Single-residue replacements in a nanobody against a VanZ-like protein

The target is a VanZ-like domain-containing protein from Ignavibacteria.

Target sequence: MQLNLSLTRLFNLLNKKPFLYVHLPLILYWSFLFIMTSIPVEKLPKFFSTQDKLEHLIAYFVLGILLKMSFTFQRKYTFAKTNSLMLSLIVIYFYAFLDEIHQLFIPGRYCDFFDWIFDIIGGTAGVFLIYYLLRMKQVDKILH

Starting nanobody, numbered sequentially along the chain: EVQLVESGGGLVQAGGSLRLSCVASGISLSSLYLAWYRQPPGNERDWVATIAASDTDYADSVKGRFTVSRDNAKNTLYLQMNSLEPEDTATYYCWDAADEIWGQGTLVTVSS

Backbone model:
Amino acid sequence: MQLNLSLTRLFNLLNKKPFLYVHLPLILYWSFLFIMTSIPVEKLPKFFSTQDKLEHLIAYFVLGILLKMSFTFQRKYTFAKTNSLMLSLIVIYFYAFLDEIHQLFIPGRYCDFFDWIFDIIGGTAGVFLIYYLLRMKQVDKILH
Amino acid sequence: EVQLVESGGGLVQAGGSLRLSCVASGISLSSLYLAWYRQPPGNERDWVATIAASDTDYADSVKGRFTVSRDNAKNTLYLQMNSLEPEDTATYYCWDAADEIWGQGTLVTVSS
């Protein structure tokens, strides 16, 4: 009951103002990820300097959520809406690949195949979370 | 197999009313996010209305004239269209976000 009501309000907000509630957060978050991976390791706060596999997993999990929501709730491109699962996964996997190449040019960073693996695991999980939330049915025991 | 089928479209005079139906077969309609879209001739699909569980929302151009509802027992989504204008002429589609599927559409023509 309480979860379904919260999801109802969320999806309604996303549909009414997708730029404010989905696209802008996606742009800001994605820009933040790019900036953090562009900073040389010696200049990072210690929390971010480890390039831990868990950090890759969580970062791409959030990106996957925002990407799937962005494709699902945008109103202009019917193809993107109809194929939002596939497009979200393609964009995640391709960006994760480019992100590893990008790190070759950053002091103290390195290209790591297992970082890419954790990126795609995290991103895939985020995309599928939204996919399954949209399939949840309201338990409609409406009290009178 | 799994499909959404719209019906109830047709020709109507300006100021008239129509009720569109969208019947799901092979699956239960998702209760969390269902929508109506329309595609005017020569244009892209535009959002018309959403029903998310118990809450509804409408595009500004149809607010106050259109009402979305559903009947879970009949597995049917409805769009009641009142005070129709020629600008409402379009093919109307229902959409289920959970299965990412569209109906085939039903044409509504509003004459002056």

All structures and outcomes described here are computed predictions, and none has been tested by experiment.

Trial 1. S31K replaces a CDR1 serine that lies against the target's Gln138 and forms a hydrogen bond to its backbone. With S31K in the binder, predicted affinity for the target holds. The lysine only grazes the target's Met136 and Gln138. Elsewhere, the binder's Leu32 and Tyr37 gain hydrogen bonds and Trp47 gains packing, while Ala53 leaves the target's Thr8. These gains and losses may cancel, and the starting design remains the current lead.

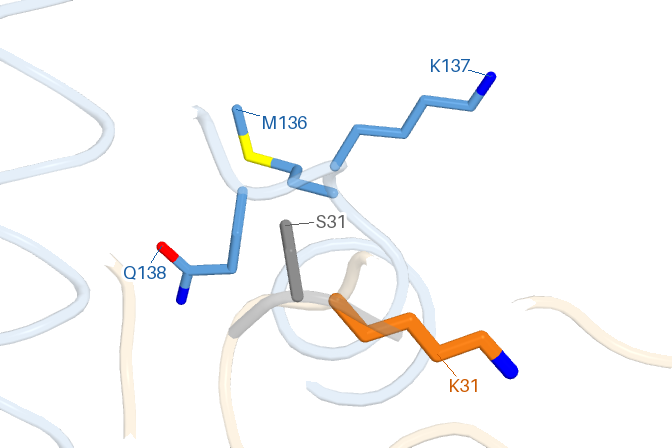
S31K beside the target's Met136, Lys137 and Gln138, with the old side chain in gray, the new one in orange and the target's residues in blue. Each close-up shows one of several predicted models, with close polar atoms joined by dashes; the text goes by what most predictions agree on, which may be fewer bonds.

Trial 2. Y33H changes a CDR1 tyrosine that packs against Asn15 and Phe73, both in helices of the target. The predicted effect of Y33H on binding is negative. The variant has no reliable pose, so its contacts cannot be read. One possibility is that the polar imidazole ring is a poor partner for the nonpolar Phe73. Tyrosine is retained.

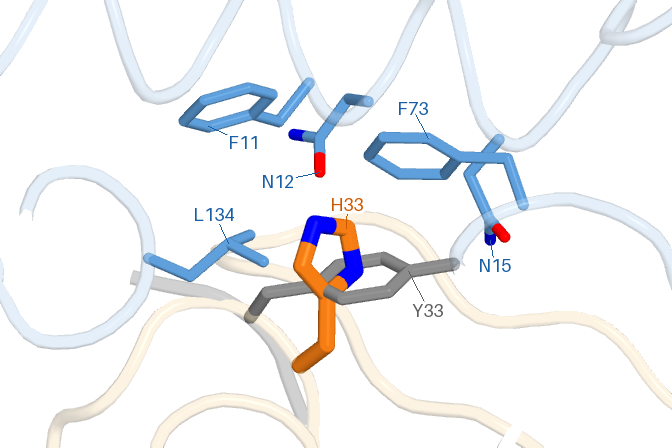
Y33H with the target's Phe11, Asn12, Asn15, Phe73 and Leu134.

Trial 3. S54P alters a CDR2 serine that makes only glancing contact with the target's Gln138. S54P is predicted to weaken binding, and the complex cannot be modelled with confidence. So small a contact hardly explains the loss. Proline restricts the backbone and lacks an amide hydrogen, so it may disturb the shape of CDR2. The current lead is unchanged.

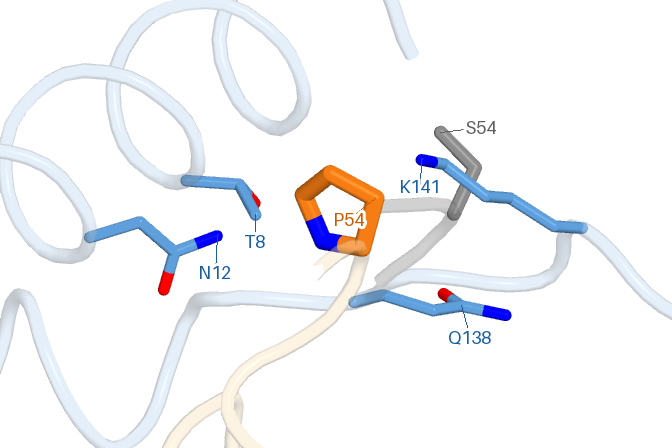
S54P with the target's Thr8, Asn12, Gln138 and Lys141.

Trial 4. S30D replaces a CDR1 serine that donates a hydrogen bond to the backbone of the target's Leu134. Introduced into the current lead, S30D produces a predicted loss in binding. No dependable pose emerges, but chemistry suggests a reason: a serine hydroxyl can donate to a backbone carbonyl, whereas a charged aspartate cannot and would tend to be repelled. Ser30 stays.

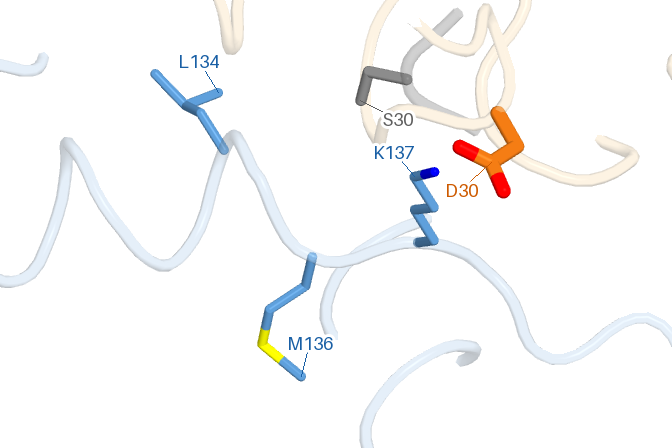
S30D, with the variant laid onto the earlier design's pose, near the target's Leu134, Met136 and Lys137.

Trial 5. S31V puts a branched, nonpolar side chain in place of the serine that bonds to the target's Gln138. Carrying S31V, the binder forms a modelled interaction that roughly matches that of the current lead. Valine packs against the neighboring Lys137 in the same target loop, and the binder's Ala53 again loses touch with the target's Thr8. Since serine, lysine and valine fare alike, the hydrogen bond from position 31 appears dispensable. The replacement is not carried forward.

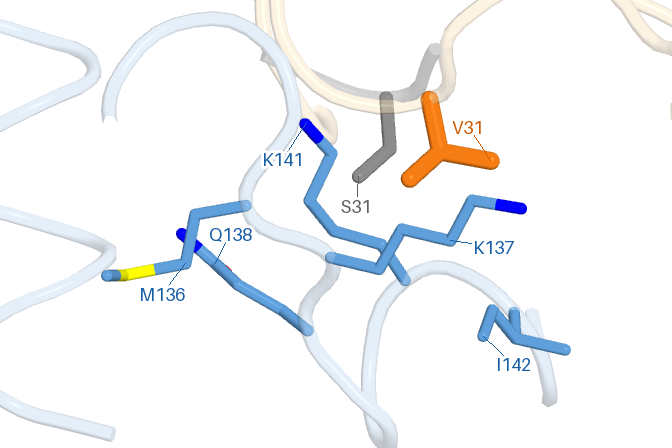
S31V with the target's Met136, Lys137, Gln138, Lys141 and Ile142.

Trial 6. A53G removes the methyl group with which this CDR2 residue rests on the target's Thr8. The binder bearing A53G is predicted to perform much like the current lead. Glycine gives up that packing and forms a backbone hydrogen bond to the target's Gln138, apparently an even trade. Alanine is kept.

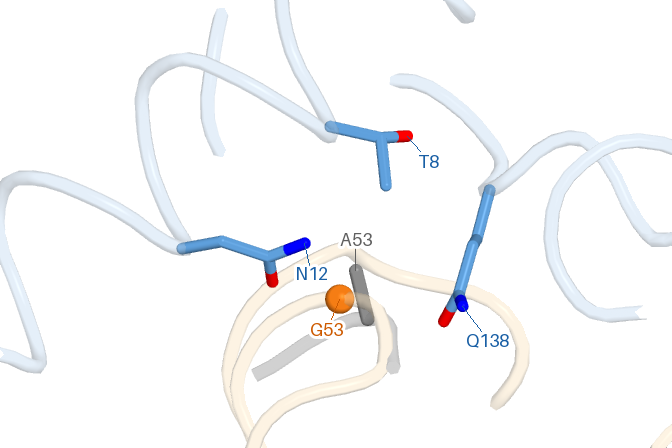
A53G, with the old binder laid onto the new pose, near the target's Thr8, Asn12 and Gln138.

Trial 7. Y33L substitutes an aliphatic side chain for the tyrosine that contacts the target's Asn15 and Phe73. With Y33L in the binder, predicted affinity rises sharply. Leucine packs on Phe73 alone, but new hydrogen bonds appear around it. The binder's Tyr37 bonds to the backbone of the target's Arg75, and the backbones of Ala53 and Asp55 in CDR2 bond to the target's Asn12 and Asn15, respectively. A likely reading is that leucine preserves the nonpolar contact while letting CDR2 settle against the helix bearing those asparagines. Smaller size alone is not enough, given the result with histidine. The Y33L variant becomes the current lead.

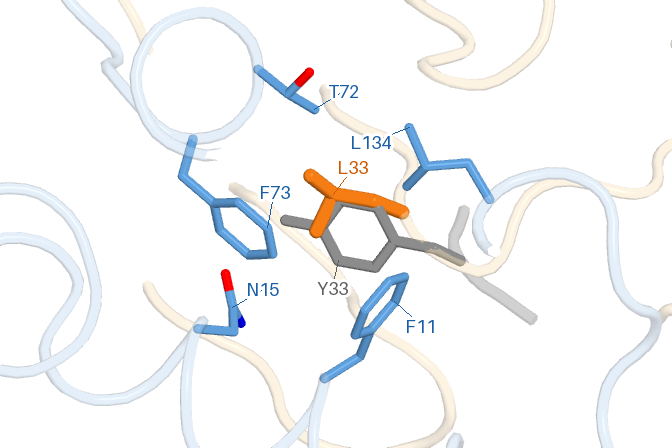
Y33L with the target's Phe11, Asn15, Thr72, Phe73 and Leu134.

Trial 8. L32F enlarges a CDR1 leucine that, in the current lead, packs against the target's Leu7, Phe11 and Gln138 and shares a backbone-to-backbone hydrogen bond with Leu134. The predicted effect of L32F on binding is neutral. The ring keeps those packing partners and also touches the target's Thr8, Leu134 and Met136, but the backbone bond is gone. This largely nonpolar patch seems to accept a bigger hydrophobic residue without rewarding it. Leu32 is retained.

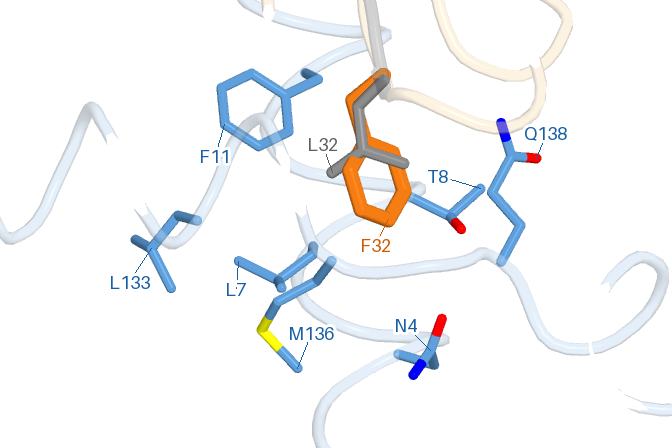
L32F among the target's Asn4, Leu7, Thr8, Phe11, Leu133, Met136 and Gln138.

Trial 9. L32Q places an amide at the same position, where leucine lies on the target's Leu7 and Phe11. L32Q is predicted to weaken binding greatly. Glutamine forms hydrogen bonds to the target's Asn4 and the backbone of Met136, and packs on Met136, but abandons Leu7 and Phe11. The binder also loses the bonds from Ala53 and Ser54 to the target's Asn12, and from Tyr37 to Arg75. Taken with L32F, this suggests that nonpolar packing here anchors the surrounding interface in a way that new polar contacts cannot. The current lead stands.

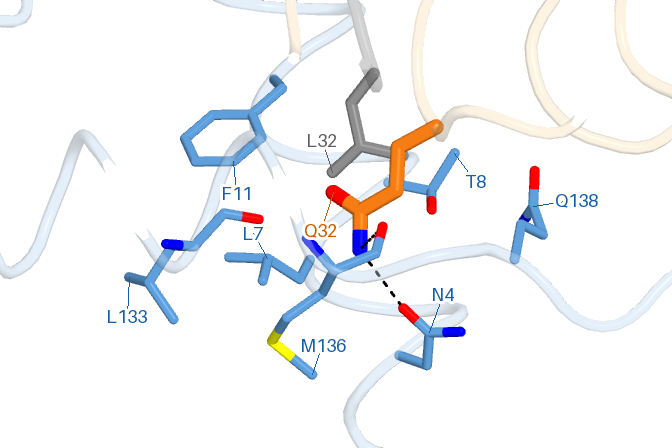
L32Q among the target's Asn4, Leu7, Thr8, Phe11, Leu133, Met136 and Gln138.

Trial 10. A52Q lengthens a CDR2 alanine that sits against the target's Phe11, Asn12 and Asn15. Introduced into the current lead, A52Q produces a large predicted loss in binding. The variant's pose is too uncertain to interpret. Because a single methyl group already reaches these helical residues, there is probably no room for glutamine. Ala52 stays.

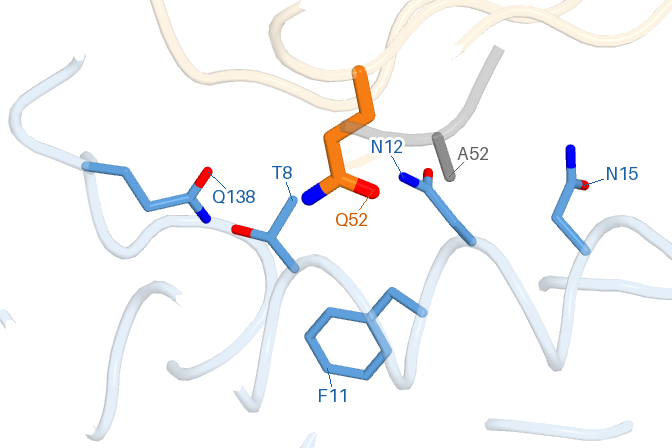
A52Q with the target's Thr8, Phe11, Asn12, Asn15 and Gln138.

Trial 11. S54Y replaces a CDR2 serine that now bonds to the target's Asn12 through both its backbone and its hydroxyl. Carrying S54Y, the binder forms a modelled interaction far weaker than that of the current lead. Tyrosine instead packs on and bonds to the target's Asp140. The binder's Thr50 gains a hydrogen bond to the target's Asn15, and Asp57 a salt bridge to Lys16, but the framework residues Tyr37 and Arg45 lose their hold on the target's Thr78, and Tyr37 its bond to Arg75. The bulky ring probably shifts the binder out of its close fit. As with proline, the result points to a need for a small, adaptable residue, and serine is kept.

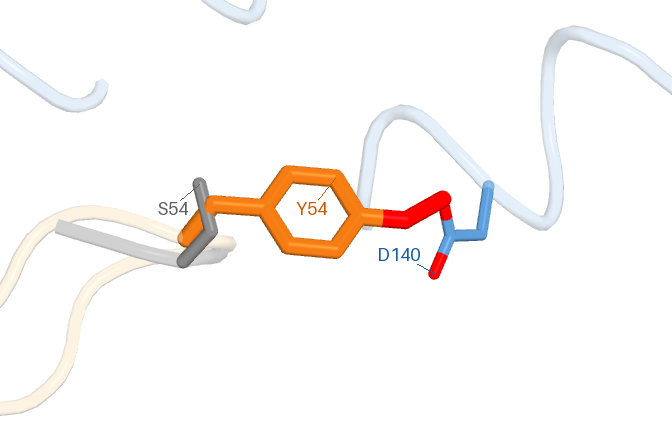
S54Y, with the old binder laid onto the new pose, beside the target's Asp140.

Trial 12. D55T changes a CDR2 aspartate that packs against the target's Asn12 and Lys16, bonds through its backbone to Asn12 and Asn15, and bonds through its side chain to Asn15. The binder bearing D55T is predicted to underperform the current lead. Threonine contacts only Asn12, by packing and hydrogen bonding. The binder's Ala53 also loses its bond to that residue, and Ala97 leaves the target's Leu134. A neutral, branched side chain seems less able to sustain the polar network beside a lysine, and the replacement is dropped.

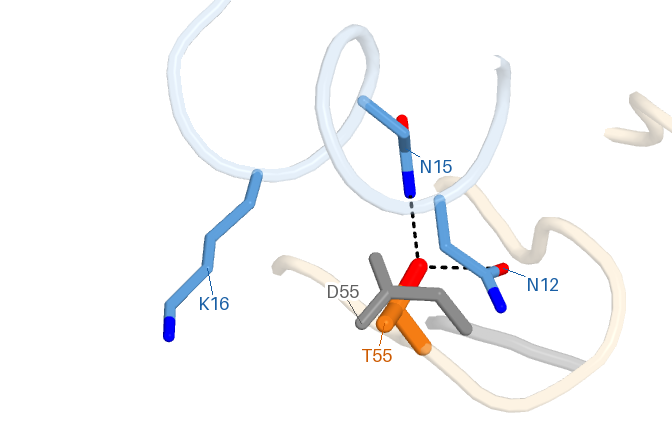
D55T with the target's Asn12, Asn15 and Lys16.

Trial 13. D99E adds a methylene group to a CDR3 aspartate that forms a salt bridge with the target's Arg135. With D99E in the binder, predicted affinity holds. Glutamate makes the same salt bridge, presumably because two flexible side chains can absorb the extra length. The current lead is unchanged.

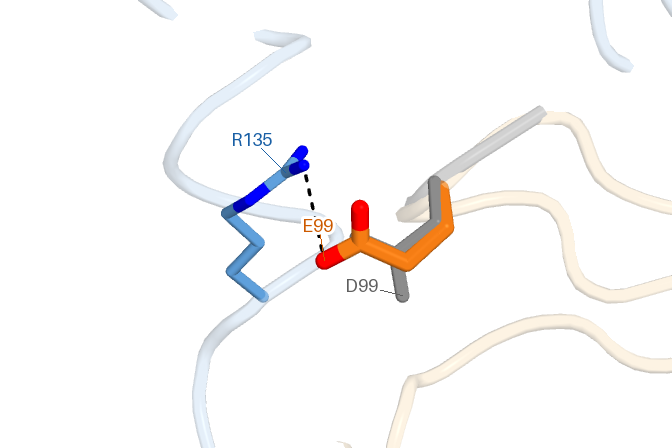
D99E beside the target's Arg135.

Trial 14. E100N shortens and neutralizes a CDR3 glutamate that forms a salt bridge with the target's Lys68, packs on Ser84, and bonds to the Ser84 side chain and the backbones of Ser84 and Leu85. The predicted effect of E100N on binding is strongly negative. The binder adopts a different pose, in which asparagine contacts the target's Asn15, Thr72, Phe73 and Lys81. Glutamate's charge and reach together probably fix CDR3 in place, although this trial cannot separate the two. Glu100 is retained.

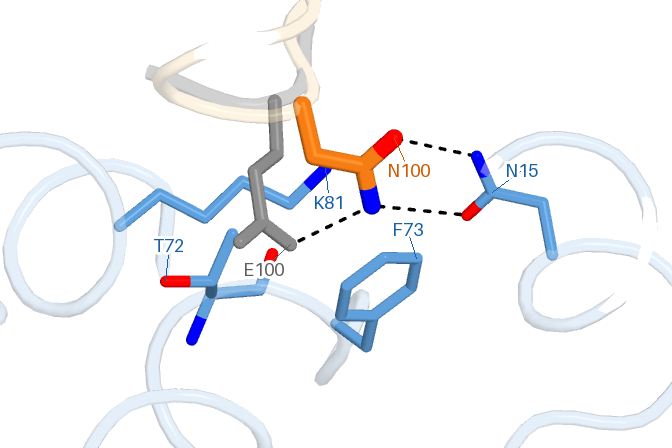
E100N, with the old binder laid onto the new pose, near the target's Asn15, Thr72, Phe73 and Lys81.

Trial 15. D99Y exchanges the aspartate paired with the target's Arg135 for an uncharged aromatic residue. D99Y is predicted to improve binding. The salt bridge disappears, and tyrosine packs against Arg135 instead. In CDR1, Ser31 regains its packing and hydrogen bond with the target's Gln138, and Leu32 gains packing on Leu134. An aromatic ring can lie favorably along an arginine, and here that contact, with the adjustments in CDR1, seems worth more than the charge pair offered by either acid. The variant becomes the current lead.

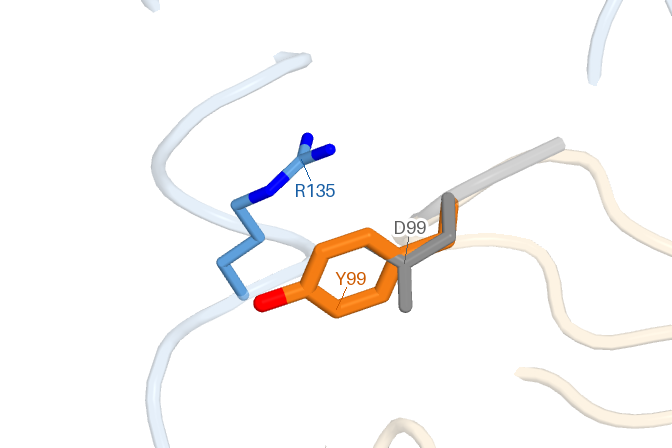
D99Y beside the target's Arg135.

The best design overall is Y33L/D99Y. It is predicted to bind far better than the starting nanobody, and its interface is modelled with confidence.

Final sequence: EVQLVESGGGLVQAGGSLRLSCVASGISLSSLLLAWYRQPPGNERDWVATIAASDTDYADSVKGRFTVSRDNAKNTLYLQMNSLEPEDTATYYCWDAAYEIWGQGTLVTVSS

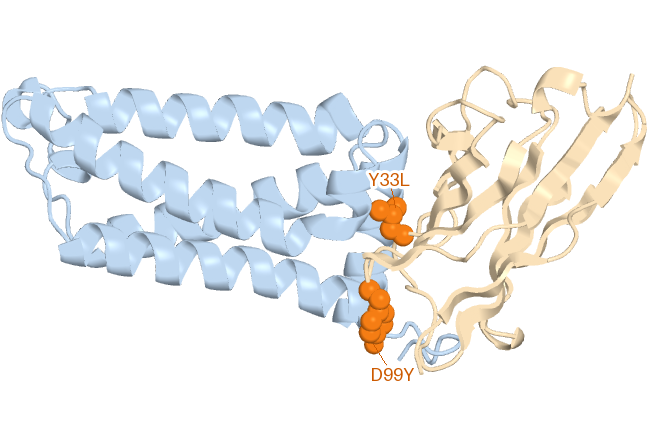
The whole final complex, with the target in pale blue, the binder in pale orange and the side chains that differ from the start as orange spheres.

Against this target, the predictions favor nonpolar side chains at binder positions 32 and 33. Leucine or phenylalanine at 32 covers the target's Leu7 and Phe11, and leucine at 33 meets Phe73 in preference to tyrosine or histidine. Along the target helix bearing Asn12, Asn15 and Lys16, they favor a compact CDR2, with alanine at 52, serine at 54 and aspartate at 55. In CDR3, they favor glutamate at 100 for the target's Lys68, Ser84 and Leu85, and tyrosine over an acid at 99 for Arg135. The binder's Tyr37, Arg45, Trp47, Trp95 and Trp102 contact the target between Arg75 and Thr82, though no trial tests them.

Positions 31 and 53 tolerate the replacements tried in the starting design. The changes the predictions disfavor are aspartate at 30, polar residues at 32 or 33, added bulk at 52 or 54, proline at 54, and removal of the acid at 55 or 100.